A phenylalanine sits in a helix near the end of our target, a protein adenylyltransferase, and four side chains of a nanobody gather around it. Let's start there and work outward.

Here is the target: MITLQEIINTIRKLKDEIKKKYKVTSIGVFGSYIRAEQKEDSDIDILVDFADGADLIDLIELENFLIERLNFKVDVVPKRALREEFKDAILREVAYI

And here is the starting nanobody: QVQLQESGGGLVQPGGSLRLSCAASGYGLRVLVTNWVRQAPGEGREWVSGILRNSGNKYYADSVKGRFTIARDNVKNTLYLLMDSLKSDDTAVYYCARTAYDPEAGELREYWGQGTQVTVSS

The two are predicted to dock like this:
Amino acid sequence: MITLQEIINTIRKLKDEIKKKYKVTSIGVFGSYIRAEQKEDSDIDILVDFADGADLIDLIELENFLIERLNFKVDVVPKRALREEFKDAILREVAYI
Amino acid sequence: QVQLQESGGGLVQPGGSLRLSCAASGYGLRVLVTNWVRQAPGEGREWVSGILRNSGNKYYADSVKGRFTIARDNVKNTLYLLMDSLKSDDTAVYYCARTAYDPEAGELREYWGQGTQVTVSS
Repeated sequence: MITLQEIINTIRKLKDEIKKKYKVTSIGVFGSYIRAEQKEDSDIDILVDFADGADLIDLIELENFLIERLNFKVDVVPKRALREEFKDAILREVAYI
Repeated sequence: QVQLQESGGGLVQPGGSLRLSCAASGYGLRVLVTNWVRQAPGEGREWVSGILRNSGNKYYADSVKGRFTIARDNVKNTLYLLMDSLKSDDTAVYYCARTAYDPEAGELREYWGQGTQVTVSS
């Protein structure tokens, strides 16, 4: 089972590529891995802010890129997909990279 | 076109329980998040709970934590809200809502059901 620190270290090394290729302006880890509630089948939850002009292809390709590099299931969630109060609940726990 | 239909509302006494359901039909969208949102008379809409489509991680508004549980059945494509220890302040129309990429619109859209009335009264 991958650790939170391994997730953060891997994404940090890839951050410039992620921002350039997928129009990402911020990236963080949240969810069960942050709360130390993850199980072997848990997805890694990633919160992303996309620049204007990003579309569904950017989301899908980023998700596949992270799955490949982390070798684990990844759920990429765009910040703008969240209602404000839902976003606030996530922001209380997110670890930005 | 996405269609969402809530059910399970009704009249219940304080301290009671209800189970709401939201059946979804109409596909072709990349769903990201599904929510329960409520609106009390004369009030704005209040987010209650949400679940991430893929990971299934669940989040709750502070006002309902410990009393409400969001759940889903992916086989039936149905979202649930299990409501326990109901209070008069929970009286509202409850909506399920989905946020998804709509490929025709080229952007994120939010899709809503018709709502189901929950009334908590002695």

Numbering runs sequentially along each chain, without an antibody scheme. Our phenylalanine is the target's Phe86, met by the binder's Val33, Trp47, Leu52 and Tyr59. The binder's CDR2 loop also reaches the target's acidic Asp43, Asp45 and Asp75, while CDR1 and CDR3 cover its Leu56, Pro78 and Ala81.

Every structure and binding effect here is computed rather than measured. Each variant is built on, and compared with, the best design so far, which I'll call the template.

## Variant 1: L52Y

The binder's Leu52, in CDR2, rests against the target's Phe30, Val77 and Phe86. L52Y makes predicted binding much weaker. No reliable complex emerges, so we have no new contacts to inspect. Presumably this hydrophobic patch fits leucine closely and cannot take a larger ring with a polar tip.

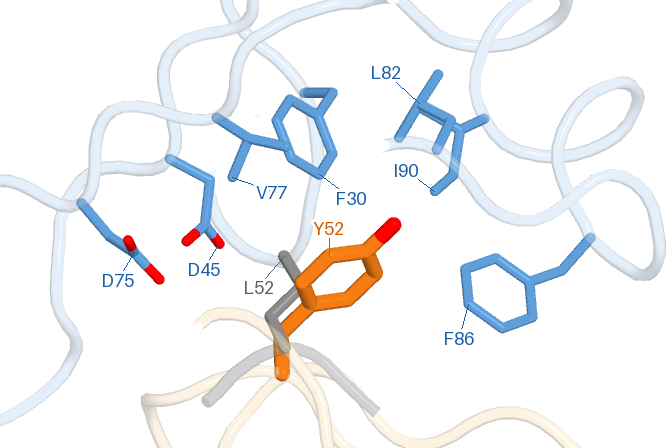
L52Y near the target's Phe30, Val77 and Phe86, with the old side chain gray, the new one orange and target residues blue. In every panel, a dashed line is a polar contact in that particular model; the text counts only contacts that most of the models share.

## Variant 2: Y101K

In CDR3, Tyr101 touches the target's Leu56 and Leu59 and hydrogen-bonds to its Arg80. In the Y101K variant, the modelled interaction is weakened. Lysine still reaches both leucines, but the hydrogen bond is gone, and a positive charge is probably unwelcome near an arginine.

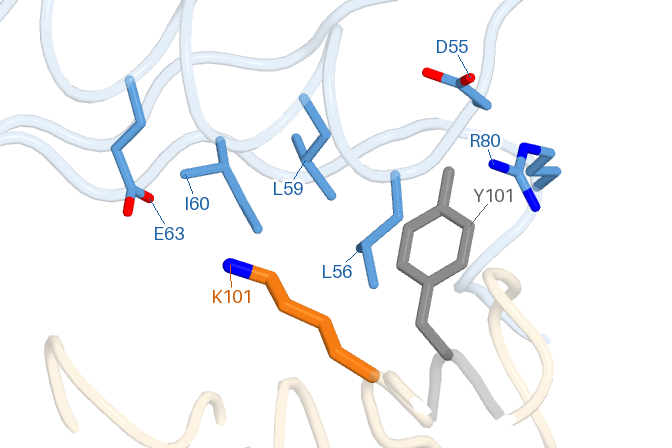
Y101K with the target's Leu56, Leu59 and Arg80.

## Variant 3: G50I

Gly50, in CDR2, only grazes the target's Phe86. The change is G50I, and the predicted hold on the target is far looser. The binder finds no convincing placement. Glycine has no side chain, and there may simply be no room for a bulky one here.

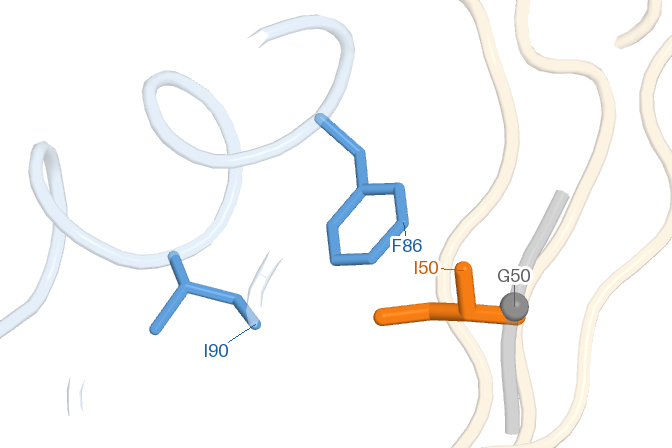
G50I beside the target's Phe86 and Ile90.

## Variant 4: G50Y and L108Q

The same glycine now changes along with CDR3's Leu108, which lies against the target's Arg80 and Ala81. Together, G50Y and L108Q make predicted binding much weaker. Again there is no trustworthy structure. Crowding at position 50 would fit both isoleucine and tyrosine, but we cannot separate out the glutamine's effect.

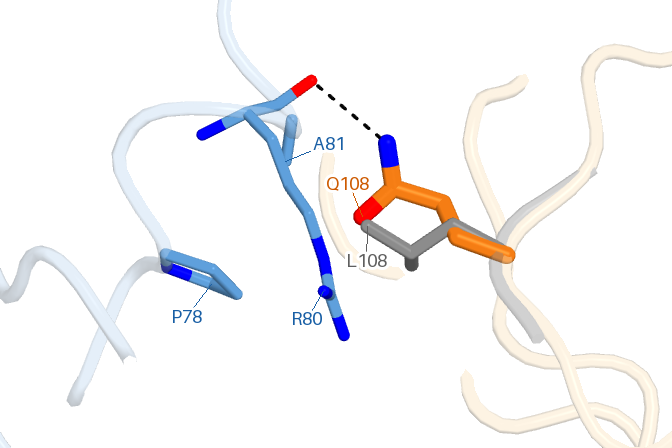
L108Q with the target's Pro78, Arg80 and Ala81.

## Variant 5: P103Y

Pro103, in CDR3, has no lasting contact with the target. In the P103Y variant, the computed interaction is strengthened. The tyrosine reaches the target's Leu56, so the likely benefit is extra hydrophobic surface covered from a previously idle position. Removing proline may also let the loop relax. P103Y joins the template.

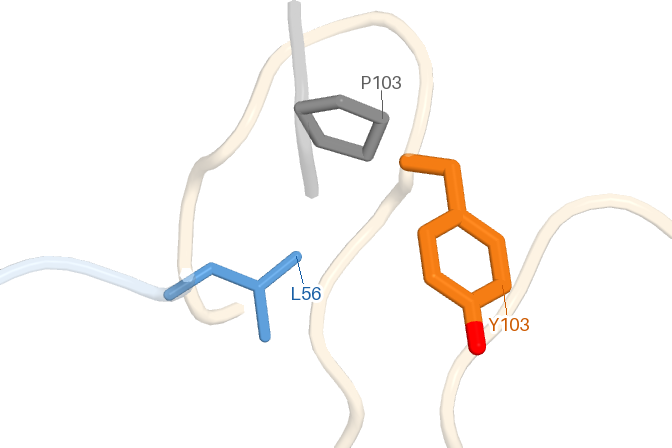
P103Y and the target's Leu56.

## Variant 6: L108Y

Back to the binder's Leu108, against the target's Arg80 and Ala81. This time the replacement is L108Y alone, and the predicted hold is tighter. Tyrosine keeps Ala81 and trades Arg80 for the target's Pro78. Aromatic rings sit well against proline, which may explain the gain.

Other contacts shift too. The binder's Leu32 picks up the target's Leu82, and its Asn54 and Asn57 hydrogen-bond to the target's Asp75 and Arg35, respectively, while its Ser55 lets go of Asp75. We carry L108Y forward.

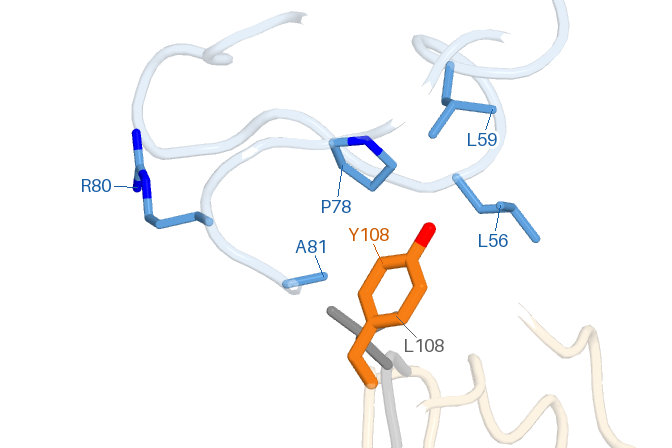
L108Y near the target's Pro78, Arg80 and Ala81.

## Variant 7: S55R and Y108W

Ser55, in CDR2, touches the target's Asp43 and hydrogen-bonds to its Asp45, while our new Tyr108 covers its Pro78 and Ala81. S55R with Y108W makes predicted binding much weaker.

Tryptophan keeps both of the tyrosine's partners, but arginine finds no stable partner, despite the nearby acids. A new salt bridge from the binder's Arg53 to the target's Asp75 does not rescue it. I suspect the loss of serine's short hydrogen bond, though neither replacement is tested alone.

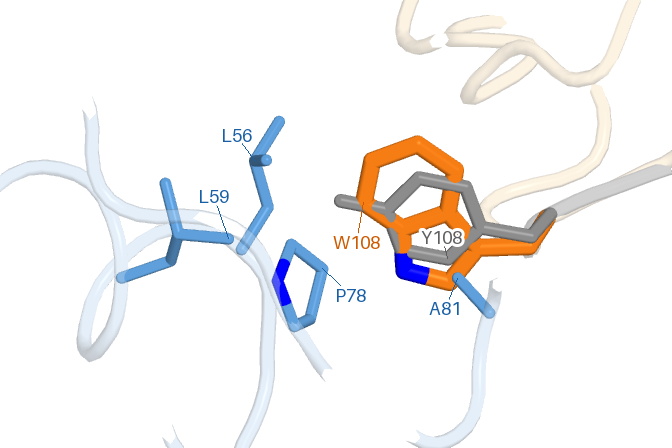
Y108W with the target's Pro78 and Ala81.

## Variant 8: V33Y and S55R

Here S55R, at the serine bonded to the target's Asp45, comes with V33Y, at a CDR1 valine touching its Phe86. In this variant, the modelled interaction is greatly weakened.

Tyr33 adds contact with the target's Leu82 and a hydrogen bond to its Arg83 backbone, and Arg55 pairs with its Asp41. But the binder's Leu32 loses Leu82, and its Asn54 leaves the target's Asp75. The larger side chains may be displacing better contacts than they make, though we cannot apportion the blame.

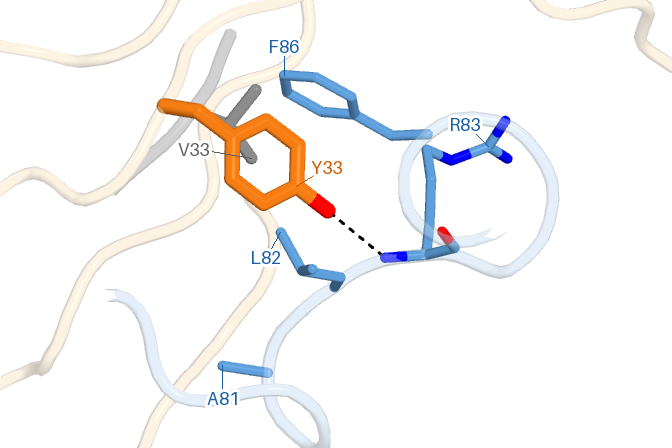
V33Y among the target's Leu82, Arg83 and Phe86.

## Variant 9: L32V and N35D

In CDR1, Leu32 nestles against the target's Pro78, Ala81 and Leu82, and Asn35 brushes its Arg83 and Phe86. The changes are L32V and N35D, and the expected hold is far looser.

Aspartate makes a salt bridge with Arg83, but valine reaches only Ala81. The lost packing may outweigh the new charge pair, or partly burying an aspartate may itself be costly.

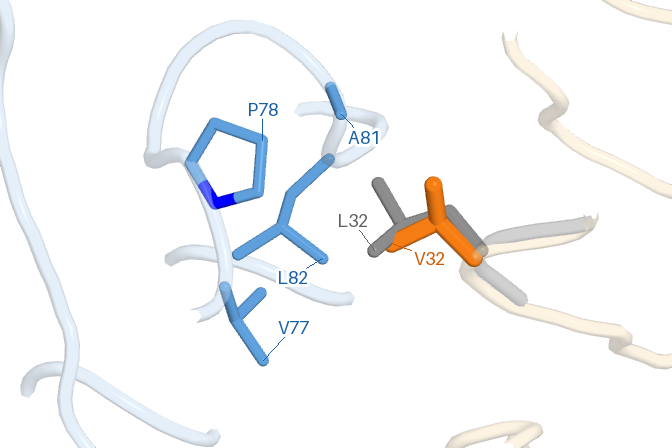
L32V with the target's Pro78, Ala81 and Leu82.

## Variant 10: R30H and L52T

CDR1's Arg30 leans on the target's Leu56 and forms a salt bridge with its Glu63. The binder's Leu52, remember, meets the target's Phe30, Val77 and Phe86. R30H with L52T makes computed binding much weaker.

Histidine keeps Leu56 without the salt bridge, and the smaller, more polar threonine keeps only Phe30. Either loss could account for the result.

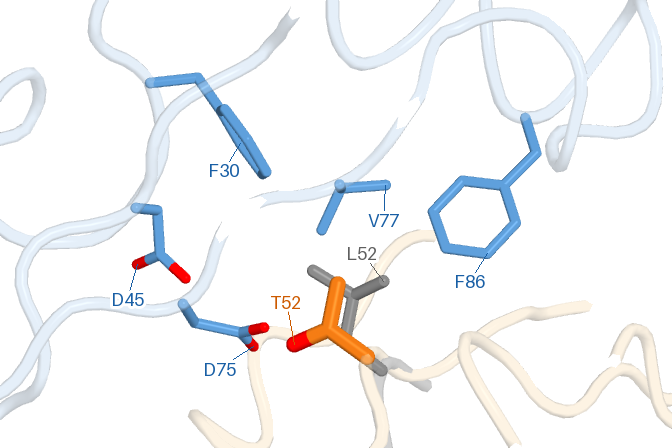
L52T near the target's Phe30, Val77 and Phe86.

## Variant 11: R30Y

Now the binder's Arg30, partner to the target's Leu56 and Glu63, changes alone. In the R30Y variant, the predicted interaction is greatly weakened. Tyrosine still touches Leu56 but has no charge to offer Glu63, which suggests that the salt bridge matters. The binder's Leu32 and Tyr108 also lose some packing.

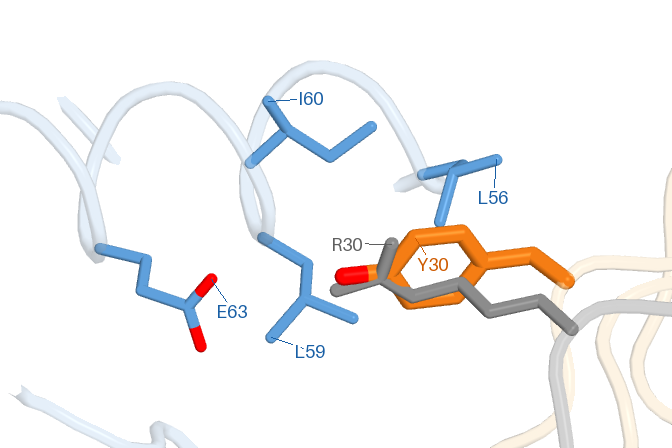
R30Y with the target's Leu56 and Glu63.

## Variant 12: N54K and N57T

In CDR2, Asn54 hydrogen-bonds to the target's Asp75, and Asn57 to its Arg35 and Asp45. The replacements are N54K and N57T, and the modelled hold is tighter.

Lysine stays against Asp75, forms a salt bridge with the target's Glu63 and hydrogen-bonds to its Val74 backbone. Threonine keeps the bond to Asp45, and the binder's Ser55 regains its bonds to Asp75. A long, positive side chain plausibly suits this acidic surface, but the credit belongs to the pair. Both enter the template.

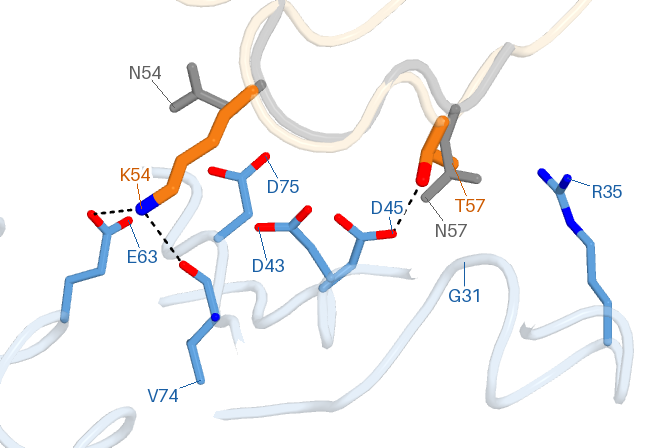
N54K and N57T with the target's Arg35, Asp45, Glu63, Val74 and Asp75.

## Variant 13: T99W

In the template, CDR3's Thr99 makes only glancing contact with the target's Ala81 and Arg83. T99W makes predicted binding much weaker. Tryptophan settles on the target's Arg80 and Ala81, while the binder's Tyr108 loses both of its partners. The two rings appear to compete for one small surface.

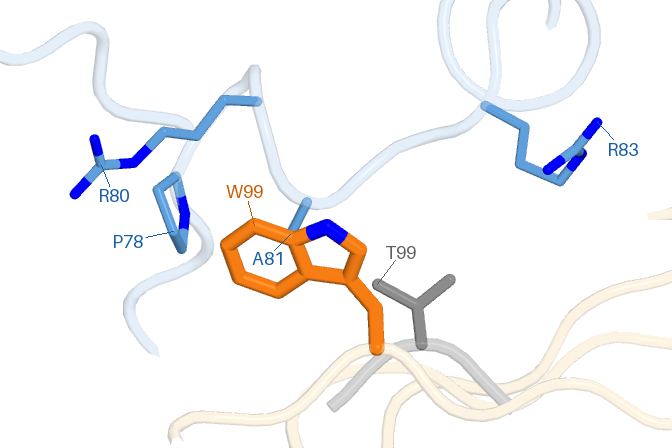
T99W near the target's Pro78, Arg80, Ala81 and Arg83.

## Variant 14: L32F

We return to the binder's Leu32, against the target's Pro78, Ala81 and Leu82. In the L32F variant, the computed interaction is greatly weakened. Phenylalanine keeps the first two and reaches the target's Leu59, but misses Leu82, as valine did. Leucine's shape seems to matter beyond its being hydrophobic.

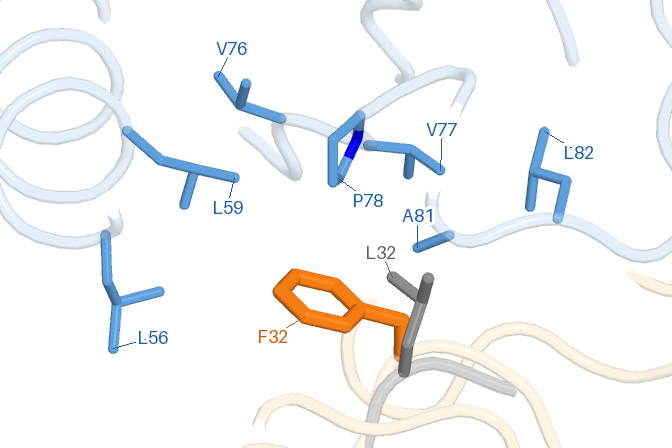
L32F among the target's Leu59, Pro78, Ala81 and Leu82.

## Variant 15: I51F

Ile51, in CDR2, scarcely reaches the target's Phe86. The change is I51F, and the predicted hold is far looser. Phenylalanine makes the same faint contact, so its own contacts don't explain this. The binder's Leu32 does lose the target's Leu82, perhaps because the added bulk shifts the loops.

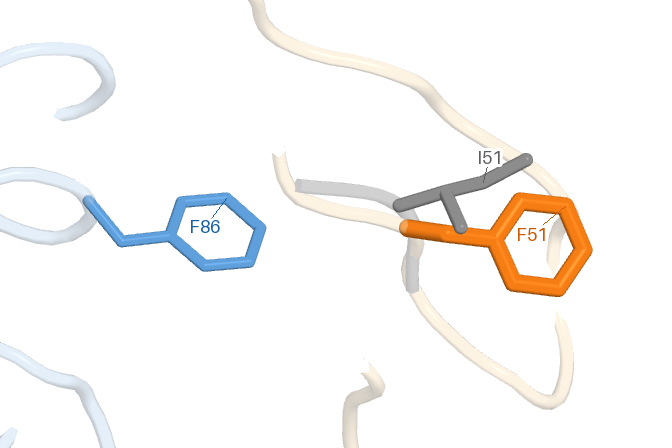
I51F and the target's Phe86.

## Variant 16: R30Y with Lys54 present

The binder's Arg30 still touches the target's Leu56, but now shares its salt-bridge partner, Glu63, with the binder's Lys54. On this template, R30Y makes predicted binding much weaker once more. Tyrosine covers the target's Leu56 and Leu59, but the arginine's salt bridge goes, as does the contact between our Leu32 and the target's Leu82. Apparently the lysine cannot stand in for the arginine.

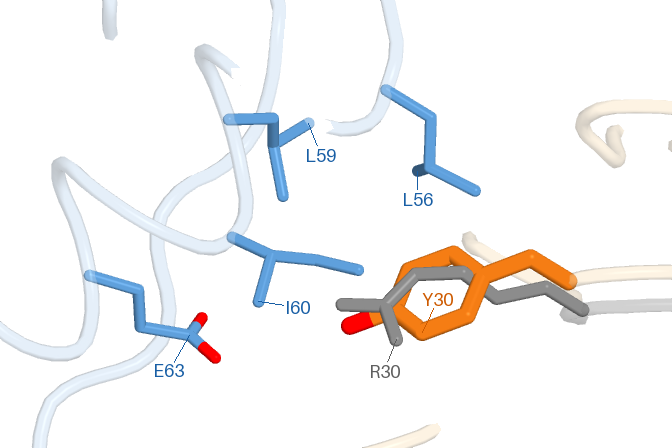
R30Y with the target's Leu56, Leu59 and Glu63.

## Variant 17: L29V

Leu29, in CDR1, makes no consistent contact with the target. In the L29V variant, the predicted interaction is roughly preserved. Valine makes none either, which is probably why this conservative replacement matters so little. The template keeps leucine.

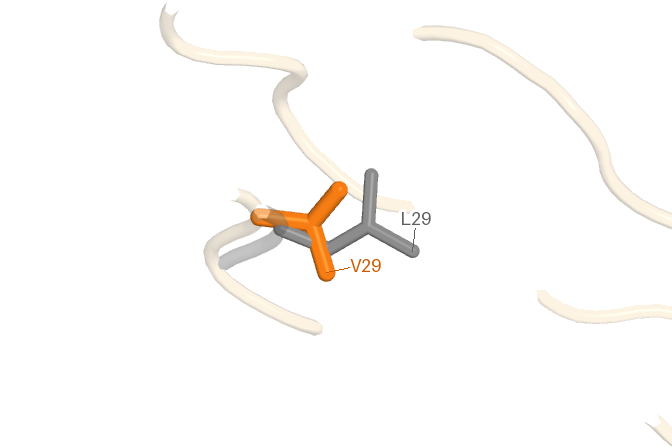
L29V, with no target residue near enough to be drawn.

## What this target asks of a binder

The best design carries N54K, N57T, P103Y and L108Y. It is predicted to bind far better than the starting nanobody, and its interface is modelled with confidence.

Here is its sequence: QVQLQESGGGLVQPGGSLRLSCAASGYGLRVLVTNWVRQAPGEGREWVSGILRKSGTKYYADSVKGRFTIARDNVKNTLYLLMDSLKSDDTAVYYCARTAYDYEAGEYREYWGQGTQVTVSS

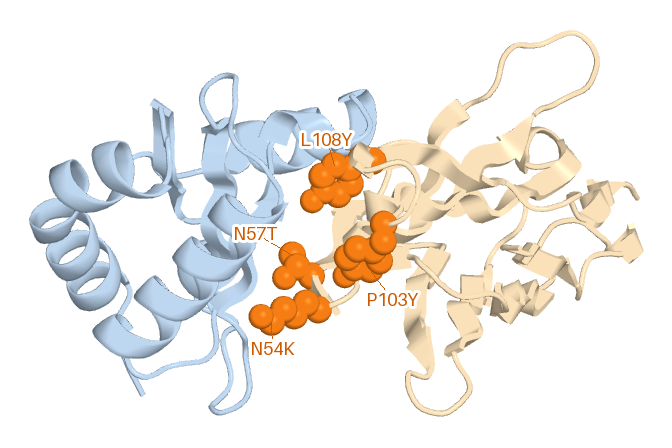
The whole final complex, target pale blue and binder pale orange, with the side chains from N54K, N57T, P103Y and L108Y as orange spheres.

So what do the predictions favor? At the center, they favor hydrophobic packing on the target's Phe86 from the binder's Val33, Trp47, Leu52 and Tyr59, with that tyrosine also hydrogen-bonding to the target's Arg35 and Glu93. They favor leucine at binder position 32, whose contact with the target's Leu82 disappears in many of the poorer variants. And they favor tyrosines in CDR3, with positions 101 and 103 on the target's Leu56 and position 108 on its Pro78 and Ala81.

For the target's acids, they favor positive charge facing Glu63, from the binder's Arg30 and Lys54, and small hydroxyl side chains facing Asp45 and Asp75, from its Ser55 and Thr57. Remember that Lys54 and Thr57 are only tested together.

They argue against bulk at binder positions 50, 51 and 99, against resizing the leucines at 32 and 52, and against giving up the charge at 30. Arginine at 55 is suspect too, though never tried alone. Above all, they favor adding contacts in ways that leave the central packing in place.